The target is a B12-binding domain-containing protein with the sequence: MDRSRIKILMVKAGLEGHWAGLIVVSNALRDAGFEVIYGGNMTPAEVAATAAQEDVNVVGISSLTANYMLTVPAVIRGLKERGKGDVLLLLGGTIYEDDFDALKKMGVAGIFTPGTPMEEIVNFVREKTSAMVK

The starting minibinder is: SRERRRRLRELFELVQAFLRQFADDPDYVEAFAMAVRKNVPMFPPGQAAELERLYRESSLAFLRRTVEFAQ

Structure prediction before any mutation:
């Protein structure tokens, strides 16, 4: 499969964040053959606009606080408004397990914590995007 | 305690900000209420009982009452 056709936007939510983990995950995805855009710190509107402009397939958001409960629905709304409601949304960082069901109900496809092995994240993206590569 | 007061202030600010943006979206309100419900034990027993009752009846009413109690 030619994973270089799968484009991933990786962003940090807010001023705090798991930015070192974001870079590590971004590099692991690049090593797996994905095209990764490292967006740094972005507002939900900037995420949605960039995702549409770059025609990405995946958005990964890194968050250390409960702000993900605001960020996630704001990003999803912005993506849908731009015709990108089919973008795969990933959430990483210090995410409380009690929040997983709510986040998935909102539309998060995958949730990864600091203890998640890099290969598990890569395999998840590979599996979820496999239908997009042809 | 200082930690409980900090957590209540953070909860107040989060729920208030969420309602400001998404109160008219029932699916997000329901999903968010599921997440907020984990904080109900922080409230005094009478308030906690009312919050649990409201949660079963209306996710929006639950969130609005949570803001009032966390203030």
């Amino acid at each position: 499969m030619d994973r270089s056709r799968i484009k991933i936007l990786m962003v940090k939510a807010g001023l705090e964040g798991h930015w070192a983990g974001l870079i590590v995950v971004s590099n692991a995805l690049r090593d797996a053959g994905f095209e990764v855009i490292y967006g740094g710190n972005m507002t939900p509107a900037e995420v949605a606009a960039t995702a549409a402009q770059e025609d990405v397939n995946v958005v990964g958001i890194s968050s250390l606080t409960a702000n993900y409960m605001l960020t996630v629905p704001a990003v999803i709304r912005g993506l849908k408004e731009r015709g990108k409601g089919d973008v795969l949304l990933l959430l990483g960082g210090t995410i409380y397990e009690d929040d997983f069901d709510a986040l998935k109900k909102m539309g998060v496809a995958g949730i990864f914590t600091p203890g998640t092995p890099m290969e598990e994240i890569v395999n998840f993206v590979r599996e979820k995007t496999s239908a997009m590569v042809k | 305690s200082r930690e409980r007061r900090r957590r209540l202030r953070e909860l107040f600010e989060l729920v208030q900000a969420f309602l400001r943006q998404f109160a008219d979206d029932p699916d997000y309100v329901e999903a968010f209420a599921m997440a907020v419900r984990k904080n109900v034990p922080m409230f005094p027993p009478g308030q906690a009982a009312e919050l649990e009752r409201l949660y079963r009846e209306s996710s929006l009413a639950f969130l609005r009452r949570t803001v009032e109690f966390a203030q």

All the structures and binding effects that follow are computed predictions, and none has been measured.

Is K38R likely to harm binding? Yes, the predicted harm is large. Lys38, on the binder's second helix, forms a salt bridge with the target's Asp99, and with arginine there the binder can no longer be placed reliably. Since the positive charge is retained, the trouble may lie in arginine's longer reach or broader tip. The starting sequence remains our working design, the best so far, on which the next step builds.

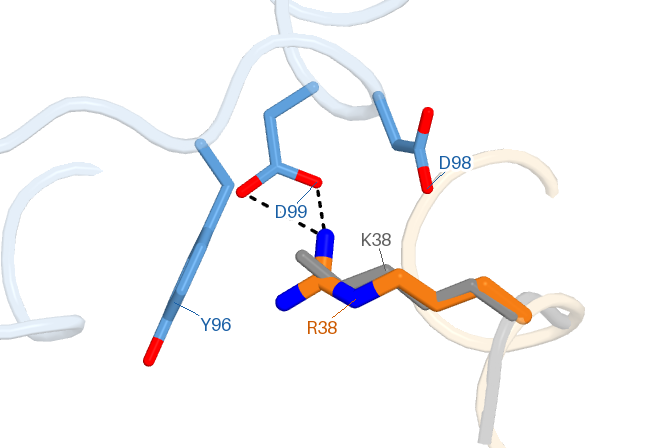
Close-up of K38R, with the old side chain in gray, the new one in orange, and target residues Tyr96, Asp98 and Asp99 in blue. Dashes in these pictures mark polar contacts in a single prediction; some don't hold up in repeat predictions, and the text doesn't count them.

Would the F22L variant outcompete the working design for the target? No, it is predicted to lose by a wide margin. Phe22, on the binder's first helix, lies against the target's Pro73, Ala74 and Arg77. Leucine leaves the binding arrangement uncertain, which suggests that being hydrophobic is not enough here and that its branched shape fits poorly.

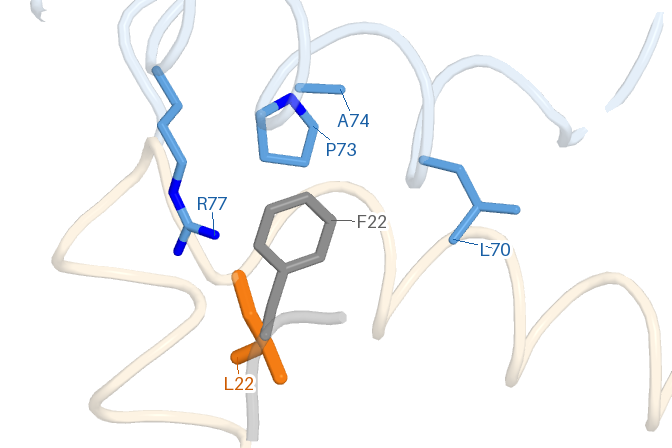
F22L laid onto the earlier design's pose, with target residues Leu70, Pro73, Ala74 and Arg77.

Would F32R be preferred for engaging the target? No, the working design is expected to bind far better. The binder's Phe32 reaches from the second helix to the target's Met69, whereas the arginine variant finds no convincing placement. A charged group is probably costly against this nonpolar surface.

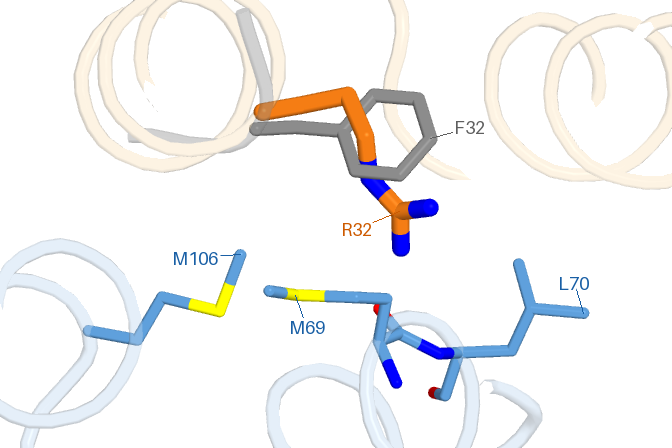
F32R laid onto the earlier design's pose, with target residues Met69, Leu70 and Met106.

Suppose we introduce Q21I/F32M: what happens to binding? Predicted binding falls sharply. The binder's Gln21, on the first helix, has a backbone hydrogen bond with the target's Arg77, and its Phe32 meets the target's Met69. The variant trades a polar side chain for a branched hydrocarbon and a ring for a flexible chain. No dependable complex emerges, so we cannot say which substitution is responsible.

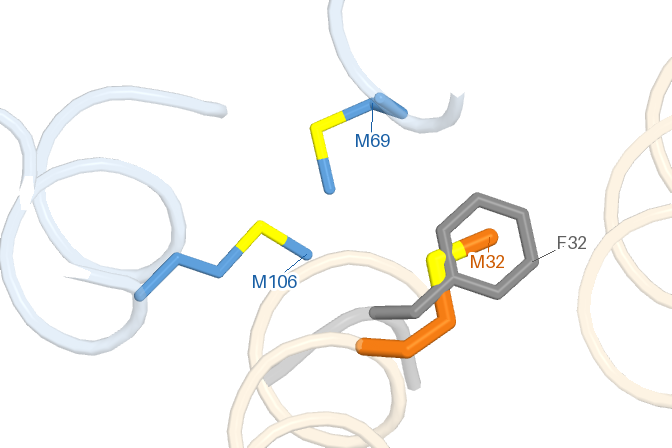
F32M with target residues Met69 and Met106.

Is N39Y likely to be harmful? No, it is predicted to help. Asn39, on the binder's second helix, has no lasting contact with the target, while tyrosine just grazes the target's Tyr96. The larger aromatic side chain may extend the interface a little, though so light a touch is a thin explanation. N39Y enters the working design.

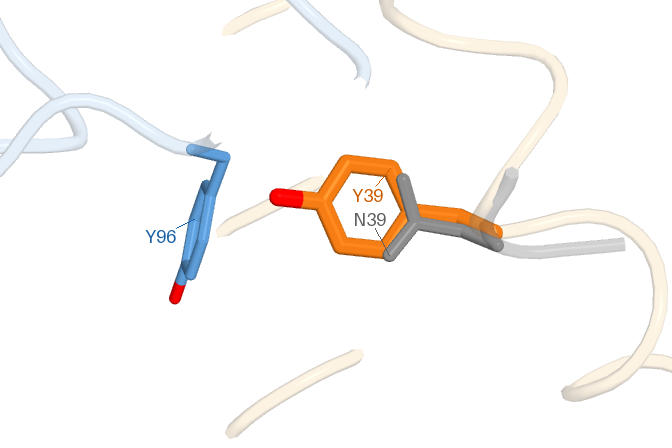
N39Y with target residue Tyr96.

Would F22L/A31I outcompete this new working design? No, it is expected to lose heavily. The binder's Phe22 covers the target's Pro73, Ala74 and Arg77, and its Ala31, on the second helix, nestles against the target's Ala102, Lys105 and Met106. With both replaced, the model settles on no clear arrangement. Isoleucine may crowd the site, but F22L was already damaging alone, so this step says little about A31I.

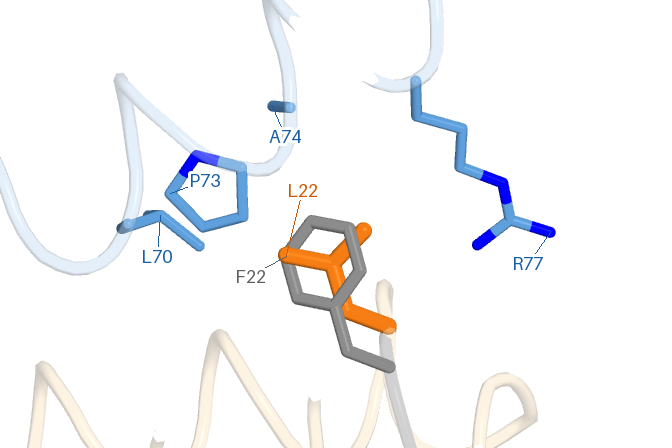
F22L with target residues Leu70, Pro73, Ala74 and Arg77.

Would the target prefer the S58D variant? Yes, it is predicted to bind better. Position 58 lies in a binder loop, where neither serine nor aspartate keeps in contact with the target, so the contacts do not explain the gain. An effect on loop shape or overall charge is possible. S58D is carried forward alongside N39Y.

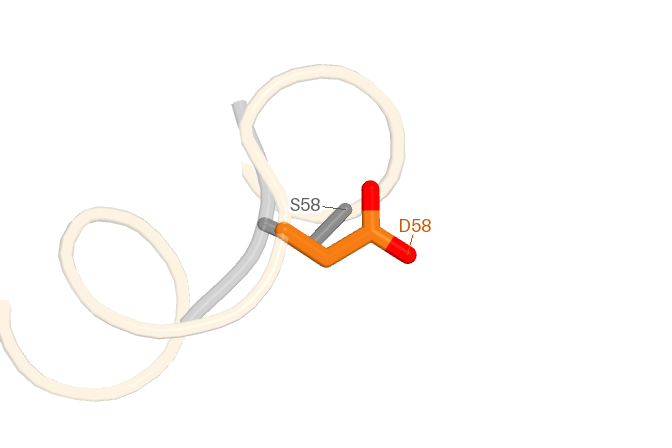
S58D, with no target residue close enough to be drawn.

What happens to binding if we make F22N? Predicted binding stays about the same. The binder's Phe22 rests on the target's Pro73, Ala74 and Arg77; asparagine keeps Pro73, gives up Ala74 and hydrogen-bonds to Arg77. Elsewhere, binder Phe18 gains contact with target Met106, and binder Gln21 hydrogen-bonds to the backbone of target Leu70. These gains may offset the missing ring, and the amide offers a bond that leucine's side chain cannot. The working design keeps Phe22.

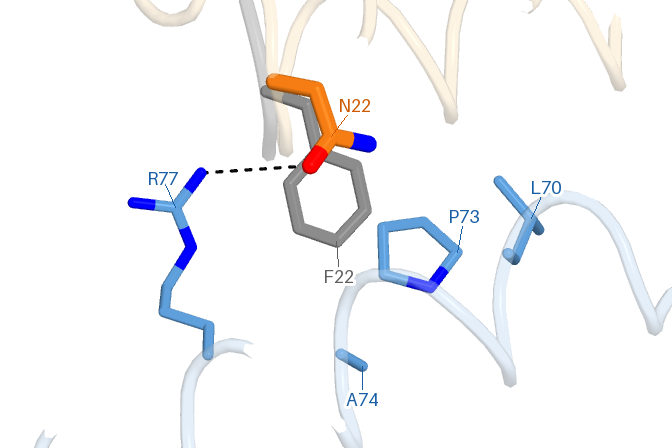
F22N with target residues Leu70, Pro73, Ala74 and Arg77.

Is M34E/A35S likely to hurt binding? Yes, severely, according to the prediction. On the binder's second helix, Met34 lies along the target's Asp101, Ala102 and Lys105, and its neighbor Ala35 touches the target's Met69. The variant has no trustworthy position on the target. Glutamate could be repelled by Asp101, but this step alone cannot separate the two substitutions.

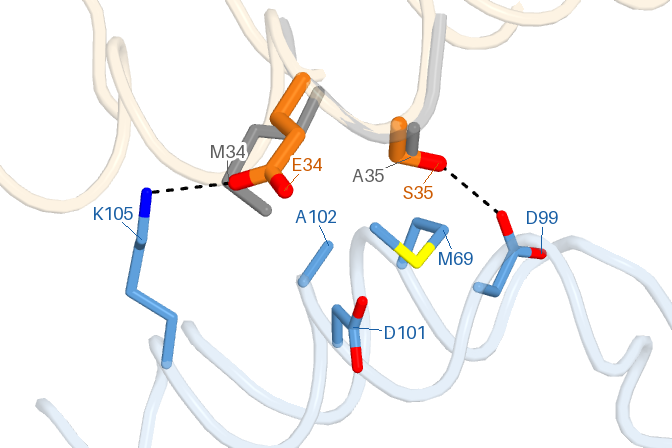
M34E/A35S with target residues Met69, Asp99, Asp101, Ala102 and Lys105.

Would L14F/E30D beat the working design to the target? No, it is predicted to fall far behind. On the binder's first helix, Leu14 touches target Leu70, and phenylalanine reaches target Met69 as well. On the second helix, shortening Glu30 to aspartate leaves only a faint contact with target Lys105, and binder Lys38 also loses a salt bridge to target Asp98. The added nonpolar contact apparently cannot make up for these losses, though neither substitution can be blamed alone.

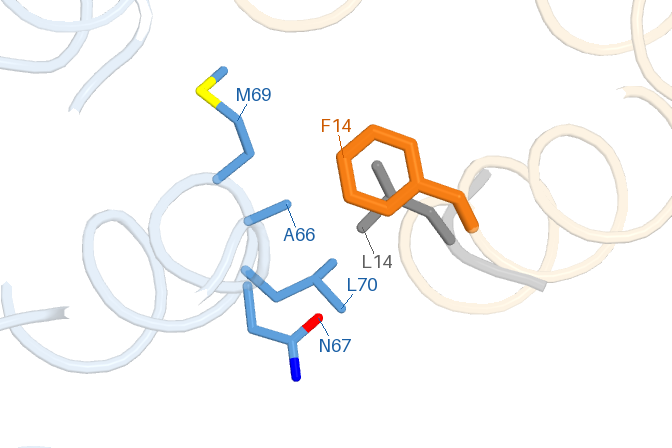
L14F with target residues Ala66, Asn67, Met69 and Leu70.

Would F12Y/Y28L be preferred over the working design? Yes, it is expected to bind better. Position 12, on the binder's first helix, makes no sustained target contact with either ring. On its second helix, Tyr28 meets the target's Pro73, Ile76 and Met106, and leucine keeps Pro73 and Met106. Meanwhile binder Phe18 gains target Pro73, and binder Phe32 gains target Met106. The smaller leucine may let these rings settle closer, but the credit belongs to the pair, and both are carried forward.

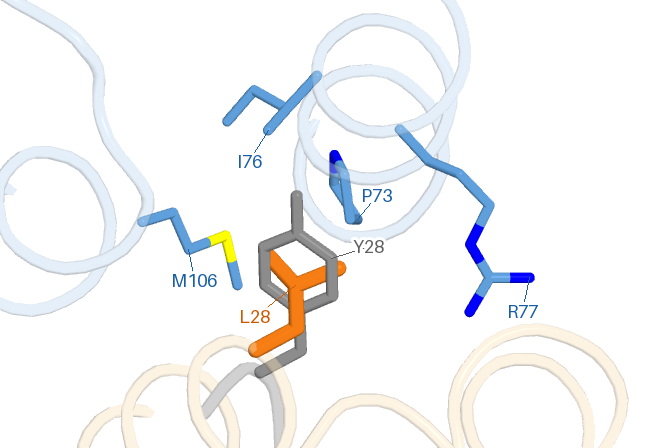
Y28L with target residues Pro73, Ile76, Arg77 and Met106.

Say we now introduce F18S: how does binding respond? It drops steeply in the prediction. Phe18, on the binder's first helix, spans the target's Leu70 and Pro73, whereas serine hardly reaches Leu70. Binder Phe32 picks up a contact with that leucine, evidently without making good the loss. A small polar side chain probably leaves this hydrophobic patch poorly covered.

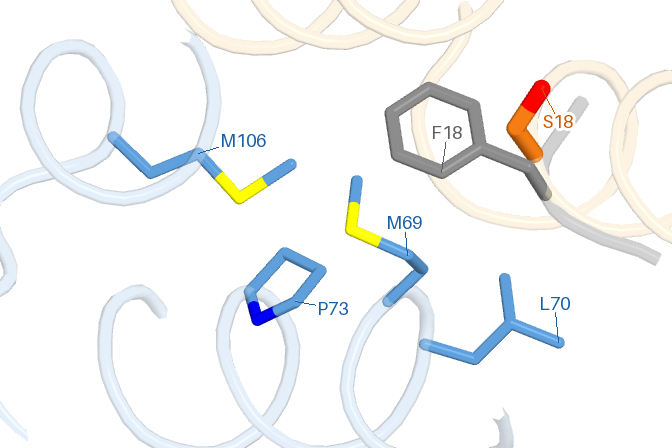
F18S with target residues Met69, Leu70, Pro73 and Met106.

Is A17F likely to damage binding? Yes, predicted binding is weaker. Ala17, on the binder's first helix, already touches the target's Leu70, and phenylalanine touches the same residue without finding a new partner. The contacts give no clear cause, although the ring may be awkward to fit where a methyl group suffices.

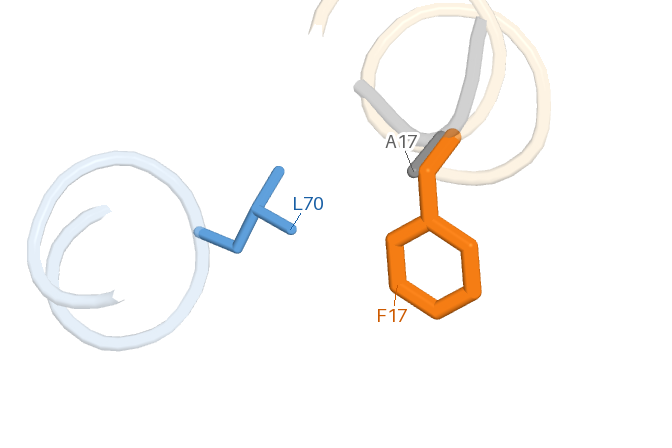
A17F with target residue Leu70.

Would A35S on its own outcompete the working design? Probably not; the two are predicted to be evenly matched. Serine preserves the contact that binder Ala35 makes with target Met69 and adds a hydrogen bond to target Asp99, but the salt bridge between binder Glu30 and target Lys105 disappears. Gain and loss may cancel, and Ala35 stays. This casts suspicion on M34E in the earlier pair, although the working design has since changed.

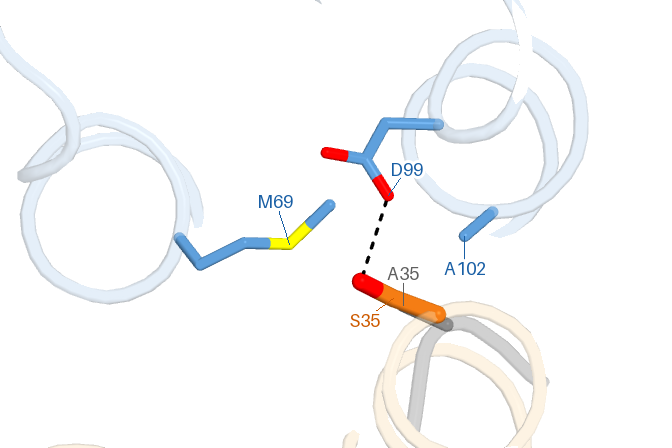
A35S with target residues Met69, Asp99 and Ala102.

Would A31G be favored for engaging the target? No, neither it nor the working design is predicted to bind better. The binder's Ala31 sits against the target's Lys105 and Met106, while glycine only skims these and Ala102. Binder Asp27 gains a salt bridge to target Lys105 and binder Leu28 reaches target Ile76, but binder Phe18 lets go of target Leu70. The interface seems to adjust around the missing methyl group, and Ala31 is retained.

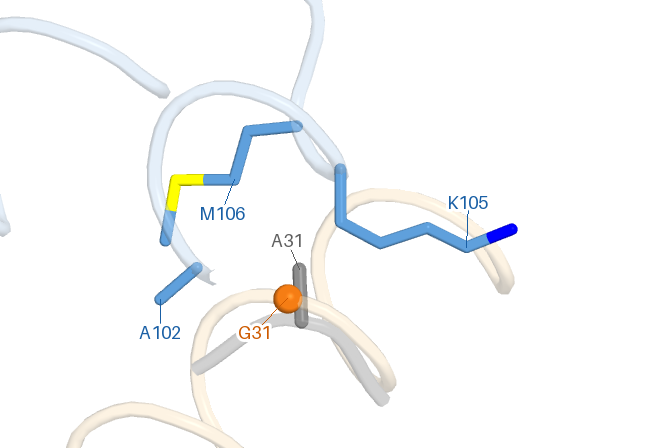
A31G with target residues Ala102, Lys105 and Met106.

And what happens to binding with A31V? It is predicted to decrease. Valine keeps alanine's contacts with the target's Lys105 and Met106 and adds Ala102. However, binder Glu30 loses both its packing and its salt bridge with that lysine, and binder Phe18 loses target Pro73. Since glycine is tolerated here, a reasonable inference is that the branched side chain props the surfaces apart.

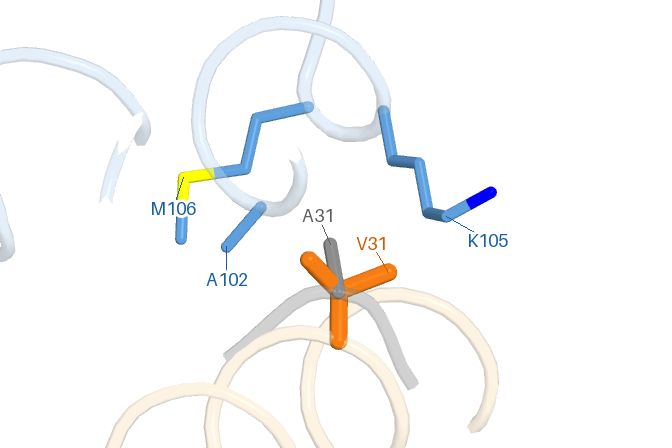
A31V with target residues Ala102, Lys105 and Met106.

The best design overall therefore carries F12Y/Y28L/N39Y/S58D. It is predicted to bind far better than the starting minibinder, and its interface is modelled with confidence.

Its sequence is: SRERRRRLRELYELVQAFLRQFADDPDLVEAFAMAVRKYVPMFPPGQAAELERLYREDSLAFLRRTVEFAQ

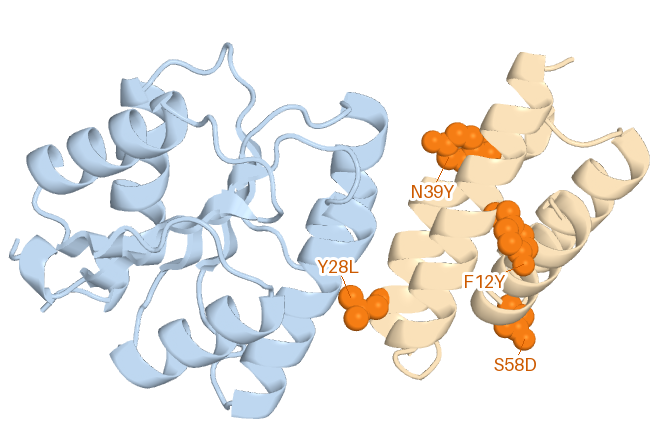
The whole final complex, with the target in pale blue, the binder in pale orange, and the side chains that differ from the start as orange spheres.

So what does this target want from a binder? The predictions favor a hydrophobic center supplied by two helices. From the binder's first helix, Leu14, Ala17 and Phe18 gather around target Leu70, while Phe18 and Phe22 cover target Pro73. From the second, Leu28, Phe32 and Ala35 together cover the target's Met69, Pro73 and Met106, and Met34 lies along the target's Asp101, Ala102 and Lys105. Complementary charges surround this center: binder Asp24 pairs with target Arg77, binder Glu30 with target Lys105, and binder Lys38 with target Asp98 and Asp99. Binder Gln21 adds its backbone hydrogen bond with target Arg77.

On the binder, the predictions favor large nonpolar rings at 18 and 32, small side chains at 17, 31 and 35, and lysine at 38. Position 22 accepts phenylalanine or a hydrogen-bonding asparagine, and Tyr39 and Asp58 help for less evident reasons. They argue against bulk at 17 or 31, serine at 18 and arginine at 32, and more tentatively against an acid at 34. They also disfavor leucine at 22 and arginine at 38, however conservative those substitutions look.